Q: A tryptophan sits on a helix of the target, beside two phenylalanines and just ahead of a proline-rich loop. What protein is this, and what binds there in the design?

A: The target is an HNH domain-containing protein from Gammaproteobacteria, possibly just one domain of it, and the binder is a nanobody. Structures and binding outcomes alike are computer predictions, not measurements.

Q: Here are the sequences, each numbered consecutively rather than by an antibody scheme.

Target: MKLPDKPTRCQLCSRAGCELTKHHLFPRATHRSQSIRKQTSREQRVTSIAWLCRPCHSAIHRFISEKQMARHYHSVEQLRQHEEVIRFCQWIADKPPGFQPKF

Starting nanobody: QVQLVESGGGLVQAGGSLRLSCAASGFTISDKDAYWYRQAPGKEREWVAAISSSGSTTRYADSVKGRFTISRDNAKNTVYLQMNSLKPEDTAVYYCNVSRFPPRREPEDYWGQGTQVTVSA

This is the structural model for those sequences.
Amino acid sequence: MKLPDKPTRCQLCSRAGCELTKHHLFPRATHRSQSIRKQTSREQRVTSIAWLCRPCHSAIHRFISEKQMARHYHSVEQLRQHEEVIRFCQWIADKPPGFQPKF
Amino acid sequence: QVQLVESGGGLVQAGGSLRLSCAASGFTISDKDAYWYRQAPGKEREWVAAISSSGSTTRYADSVKGRFTISRDNAKNTVYLQMNSLKPEDTAVYYCNVSRFPPRREPEDYWGQGTQVTVSA
Repeated sequence: MKLPDKPTRCQLCSRAGCELTKHHLFPRATHRSQSIRKQTSREQRVTSIAWLCRPCHSAIHRFISEKQMARHYHSVEQLRQHEEVIRFCQWIADKPPGFQPKF
Repeated sequence: QVQLVESGGGLVQAGGSLRLSCAASGFTISDKDAYWYRQAPGKEREWVAAISSSGSTTRYADSVKGRFTISRDNAKNTVYLQMNSLKPEDTAVYYCNVSRFPPRREPEDYWGQGTQVTVSA
């Protein structure tokens, strides 16, 4: 299974020029969950990633538990529906890439 | 009354220097990151420099790197931009911004009204 190619923009905030990190949409700690295993394949769990800048990657882990990510926020589209993620992405939109805001 | 006020702008010849100040009153900046932006006539506002709340991390736009230095004095509730080797292309209104994204609360985002910098050839 091939992982998605690294894009040029963060998949949450859409800023260009950021260093991007891999986020596992099914956090590794949840891969042994019986309810998650019933709803997903191993290949889906290990290859479902989003490429996020560090501030966005840190933000989603601040706002959403790993259990809730695996259950309800396991795609970029679902992450974008979370109210705190929406507010964070609106706030960071005009911040310079490569600068790590404290929050 | 909450206020963020830039000062130190003016007219200067190319190659000269200016130091901008951005003073906050009615609130404390020590827990907020600080930024300088600028906007030239007919152009979109662009980011110039950033400094973390503690002052430990700074970043600069490529067009000013090596010439401008951002700093802060949290005890004086003030942010600075030292501008050296000024060029006519640096002519703009300079805006100070301080902001923070606190957990589970509205973002804090303060802007000054700007100070004009004009660099003559």

With the best design so far as the parent, what does S99→G/P107→I do?

A: In the binder's CDR3, S99 hydrogen-bonds to target K95, and P107 rests against the tryptophan, target W91. Computed binding holds steady, so the parent stays. I107 still meets W91, while G99 has no lasting contact. Binder D109 loses its salt bridge to K95, perhaps offset by new contacts with target K102 and F103.

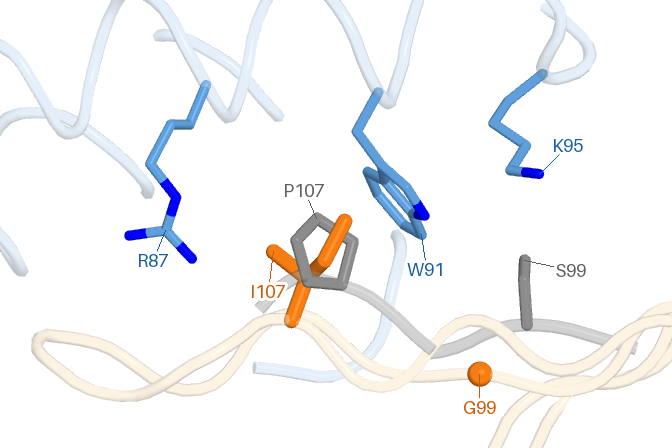
S99→G/P107→I near target R87, W91 and K95, with old side chains gray, new ones orange and target residues blue. Dashes in these pictures mark polar contacts in a single prediction; the text follows the consensus of the predictions, so the two can differ.

Q: And S99→Y?

A: This replaces the same serine that bonds to target K95. The predicted loss is large, and no reliable pose emerges. Since glycine is tolerated in the previous mutant, tyrosine is probably too bulky.

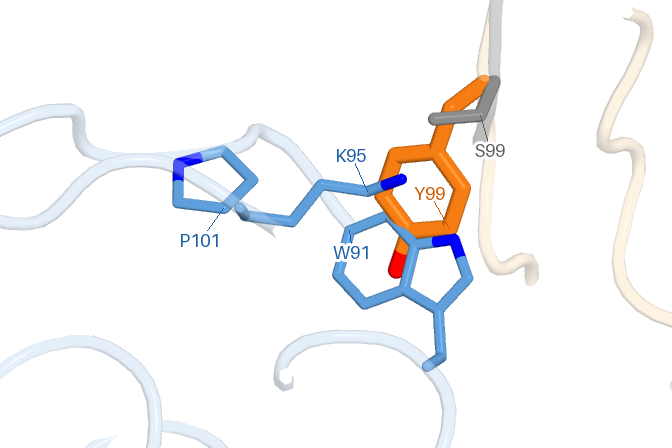
S99→Y laid onto the parent's pose, with target W91, K95 and P101.

Q: What about F101→V?

A: Binder F101, in CDR3, nestles among target F63, R87, F88 and W91. Computed binding goes down sharply, leaving no trustworthy pose. Valine is hydrophobic but likely too short to fill this aromatic pocket.

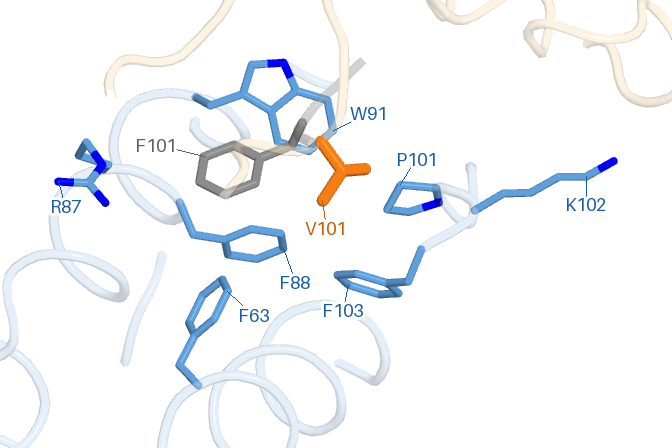
F101→V with target F63, R87, F88 and W91.

Q: How does P102→L fare?

A: This CDR3 proline has no stable contact with the target. The edit is predicted to improve binding, and the mutant becomes the parent. The L102 backbone hydrogen-bonds to target R87. Binder F101 adds target F103, binder P103 reaches target F63, and binder S99 bonds to target W91, though the D109 salt bridge goes. Removing proline's constraint may let the loop settle better.

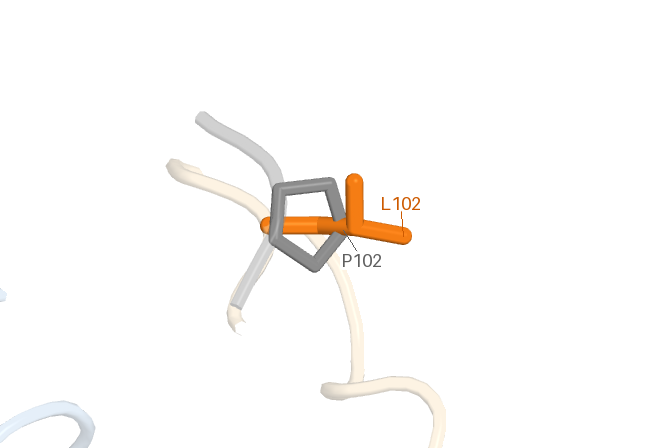
P102→L, with no target residue near enough to draw.

Q: What comes of R100→H/L102→F?

A: Binder R100, also in CDR3, only grazes target W91 and K102, while L102 makes its backbone bond to target R87. The predicted effect is neutral, and the parent stands. H100 stays peripheral, F102 has no persistent contact, and a salt bridge from binder R45 to target D94 disappears. Neither lost bond seems essential.

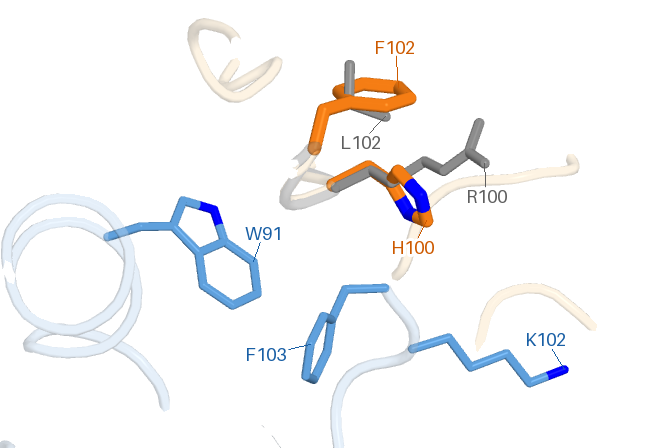
R100→H/L102→F with target W91, K102 and F103.

Q: And I51→V/R100→K?

A: Binder I51, in CDR2, brushes target F99, and R100 skims target W91 and K102. The mutant is level with the parent by the score and is not kept. The R45 bridge drops out here too, but both new residues retain the light contacts, as suits conservative swaps at the rim.

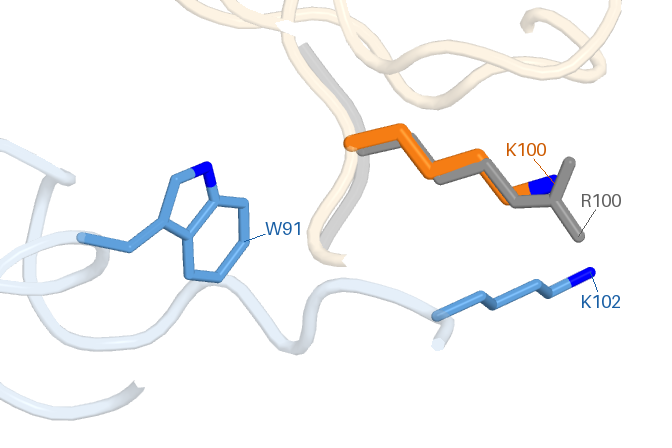
R100→K with target W91 and K102.

Q: What does Y35→N do?

A: Binder Y35, in CDR1, lies against K95, P96 and F99 of the target's loop. The edit is predicted to impair binding severely. The pose shifts, with N35 bonding to the backbone of target Q100, and binder Y37 and R45 letting go of target D94. A small amide apparently cannot replace the ring's broad packing surface.

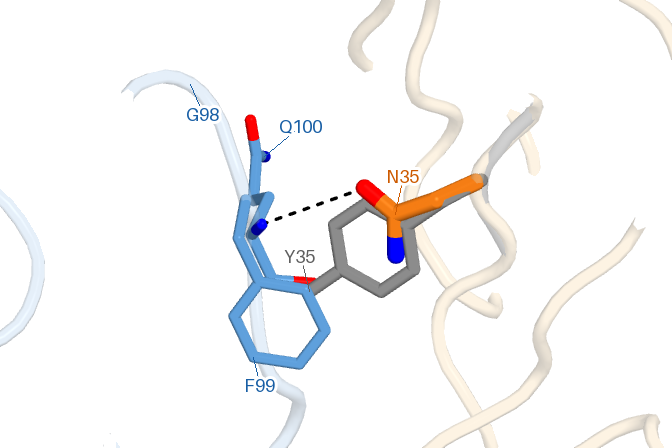
Y35→N with the parent laid onto the new pose, beside target G98, F99 and Q100.

Q: How about F101→R?

A: Binder F101 now touches target F63, R87, F88, W91 and F103. The mutant is far inferior by the score, with no dependable pose. Arginine has length, but probably brings a poorly matched shape and charge to a greasy pocket bordered by R87.

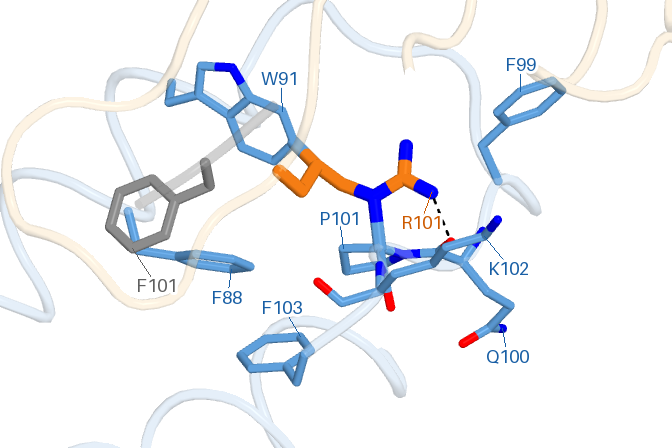
F101→R with target F88, W91 and F103.

Q: What happens with Y35→E/R59→F?

A: Binder Y35 packs along the target loop, while R59 in CDR2 leans on target F99 and bonds to the G98 backbone. The predicted effect is strongly negative, and the model finds no convincing pose. Losing the tyrosine ring could suffice, but the two edits cannot be separated.

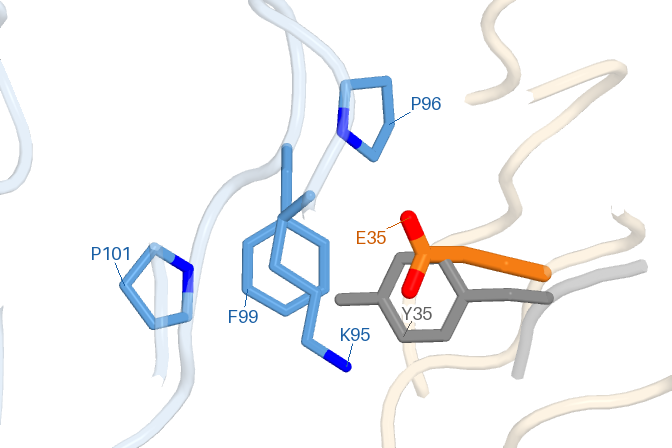
Y35→E with target K95, P96 and F99.

Q: And L102→I?

A: Binder L102 meets target R87 through its backbone. Computed binding is essentially unchanged, so leucine stays. I102 keeps that bond, though the R45 bridge is lost. With isoleucine and phenylalanine both tolerated, the earlier gain likely reflects removing proline more than adding leucine.

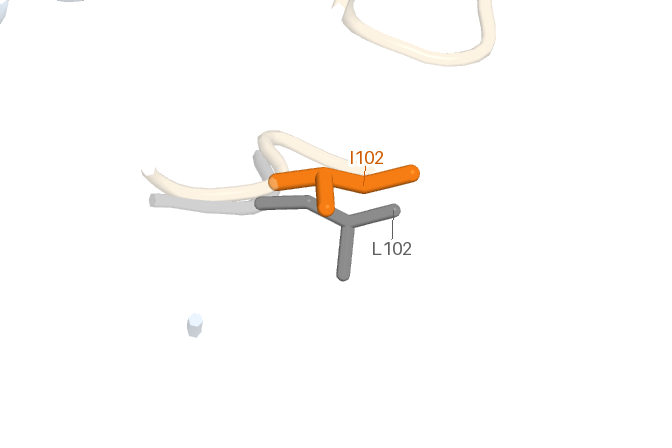
L102→I, with no target residue within drawing range.

Q: What of Y35→D?

A: This replaces the binder's ring against target K95, P96 and F99. A large predicted loss follows, without a credible pose. Aspartate might pair with K95 in principle, but charge seems no substitute for packing.

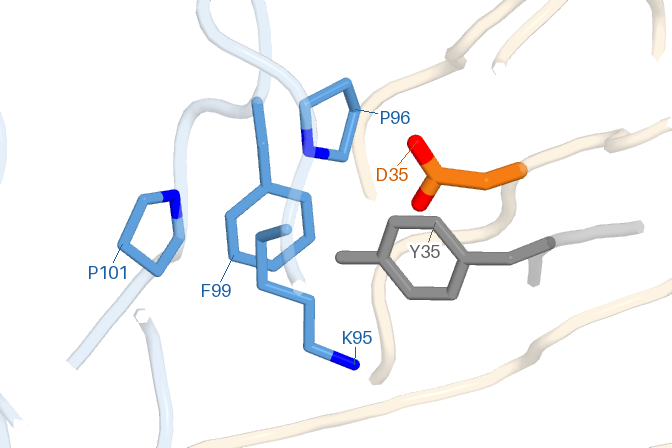
Y35→D with target K95, P96 and F99.

Q: How does A50→G/P103→I compare?

A: Binder A50, in CDR2, touches target F99, and binder P103, in CDR3, touches target F63. Computed binding goes up, making this mutant the parent. I103 spans target R62, F63 and F103, and the D109 bridge to target K95 returns. G50 only grazes F99, binder D33 leaves it, and binder R59 loses its backbone bond. Wider hydrophobic coverage by isoleucine is a plausible cause, though neither edit is tested alone.

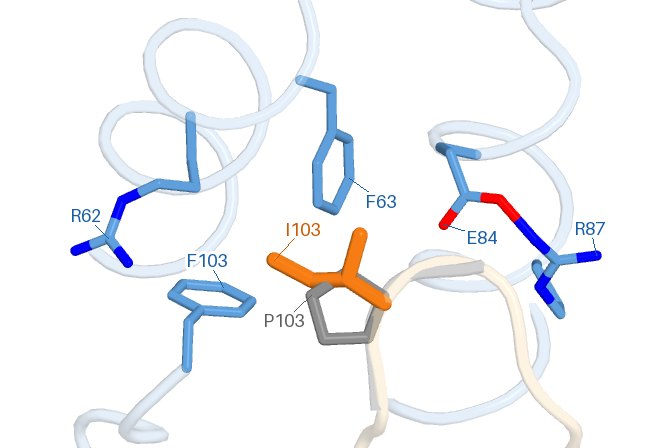
P103→I with target R62, F63 and F103.

Q: What about Y35→I/D109→R?

A: Binder Y35 covers the target loop, and D109 in CDR3 pairs with target K95. Together the edits are predicted to impair binding greatly. I35 keeps K95 and P96 but misses target F99, as do binder S52 and T57. R109 bonds to target D94 and the W91 backbone, yet puts positive charge beside K95. Lost packing and repulsion may both contribute.

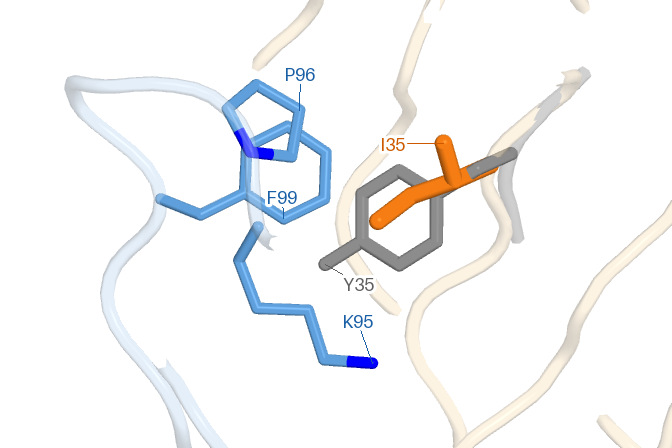
Y35→I with target K95, P96 and F99.

Q: And F101→N/I103→L?

A: Binder F101 fills the aromatic pocket, with I103 alongside on target R62, F63 and F103. Computed binding goes down steeply. N101 retains only target W91, whereas L103 keeps isoleucine's partners and adds target F88. The emptied pocket is the likelier cause, given the other edits at 101.

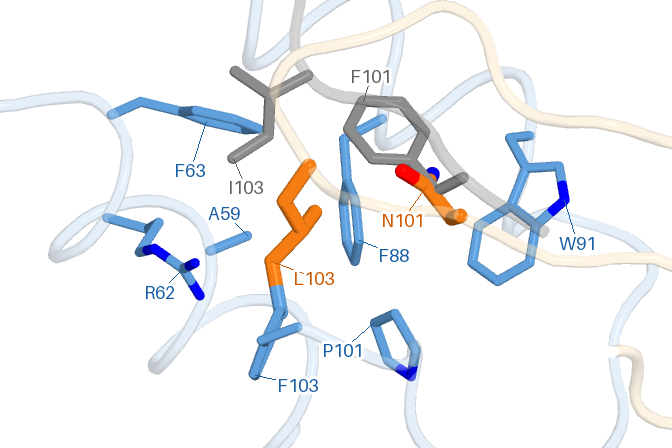
F101→N/I103→L with target R62, F63, F88, W91 and F103.

Q: What does Y35→R/I51→V do?

A: Binder Y35 lies on target K95, P96 and F99, while I51 just brushes F99. The result is a heavy predicted loss. R35 misses P96 and sets its charge near K95, V51 has no steady contact, and binder S52, T57 and R59 all leave F99. Since I51→V is tolerated in an earlier pair, suspicion falls on replacing the tyrosine.

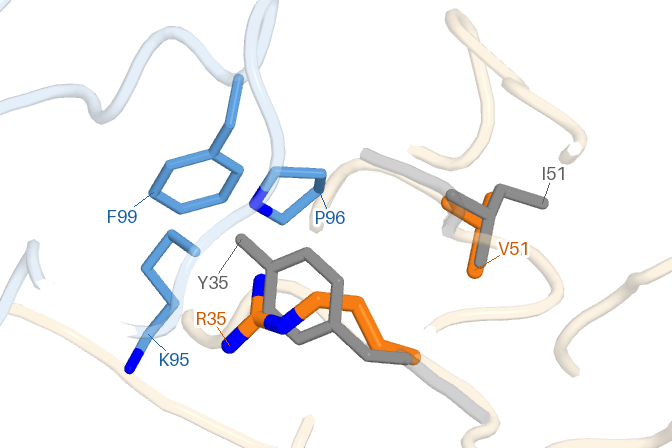
Y35→R/I51→V with target K95, P96 and F99.

Q: How does F101→M fare?

A: The binder's ring contacts target F63, R87, F88, W91 and F103. The predicted effect is markedly negative. M101 reaches only F88 and W91, and binder S52 and T57 come off target F99. Even a long hydrophobic chain seems unable to match the flat ring.

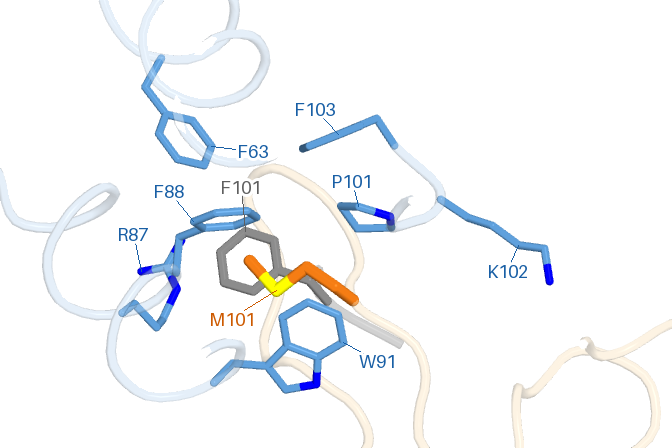
F101→M with target F63, R87, F88, W91 and F103.

Q: Which design is best overall?

A: The one carrying A50→G/P102→L/P103→I. It shows a large predicted gain over the start, with moderate confidence in the modelled interface.

Its sequence: QVQLVESGGGLVQAGGSLRLSCAASGFTISDKDAYWYRQAPGKEREWVAGISSSGSTTRYADSVKGRFTISRDNAKNTVYLQMNSLKPEDTAVYYCNVSRFLIRREPEDYWGQGTQVTVSA

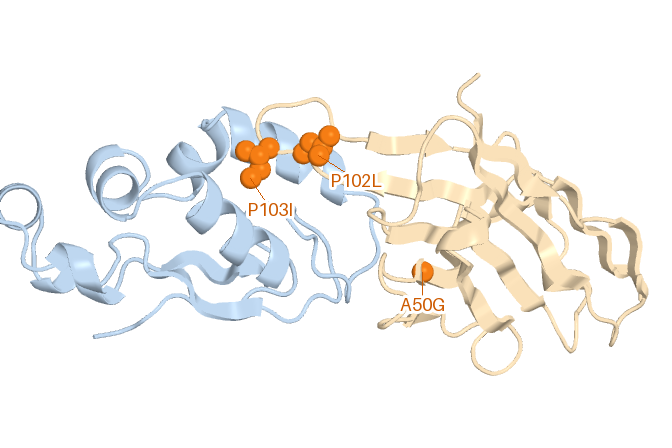
The final complex, target pale blue and binder pale orange, with changed side chains as orange spheres.

Q: What does this target want from a binder?

A: The predictions favor two aromatic anchors on the binder: F101 in the pocket around target F63, F88 and W91, and Y35 against target K95, P96 and F99. Binder S52, T57 and R59 also surround that F99, while binder R45 and D109 offer opposite charges to target D94 and K95, though these bridges appear dispensable.

In CDR3, the predictions favor a small residue at 99, a non-proline residue at 102, where three hydrophobic side chains do about equally well, and probably a branched hydrophobic one at 103. Position 100 is permissive among the residues tried. They argue against bulk at 99, positive charge near target K95, and trading either anchor for an aliphatic, polar or charged side chain.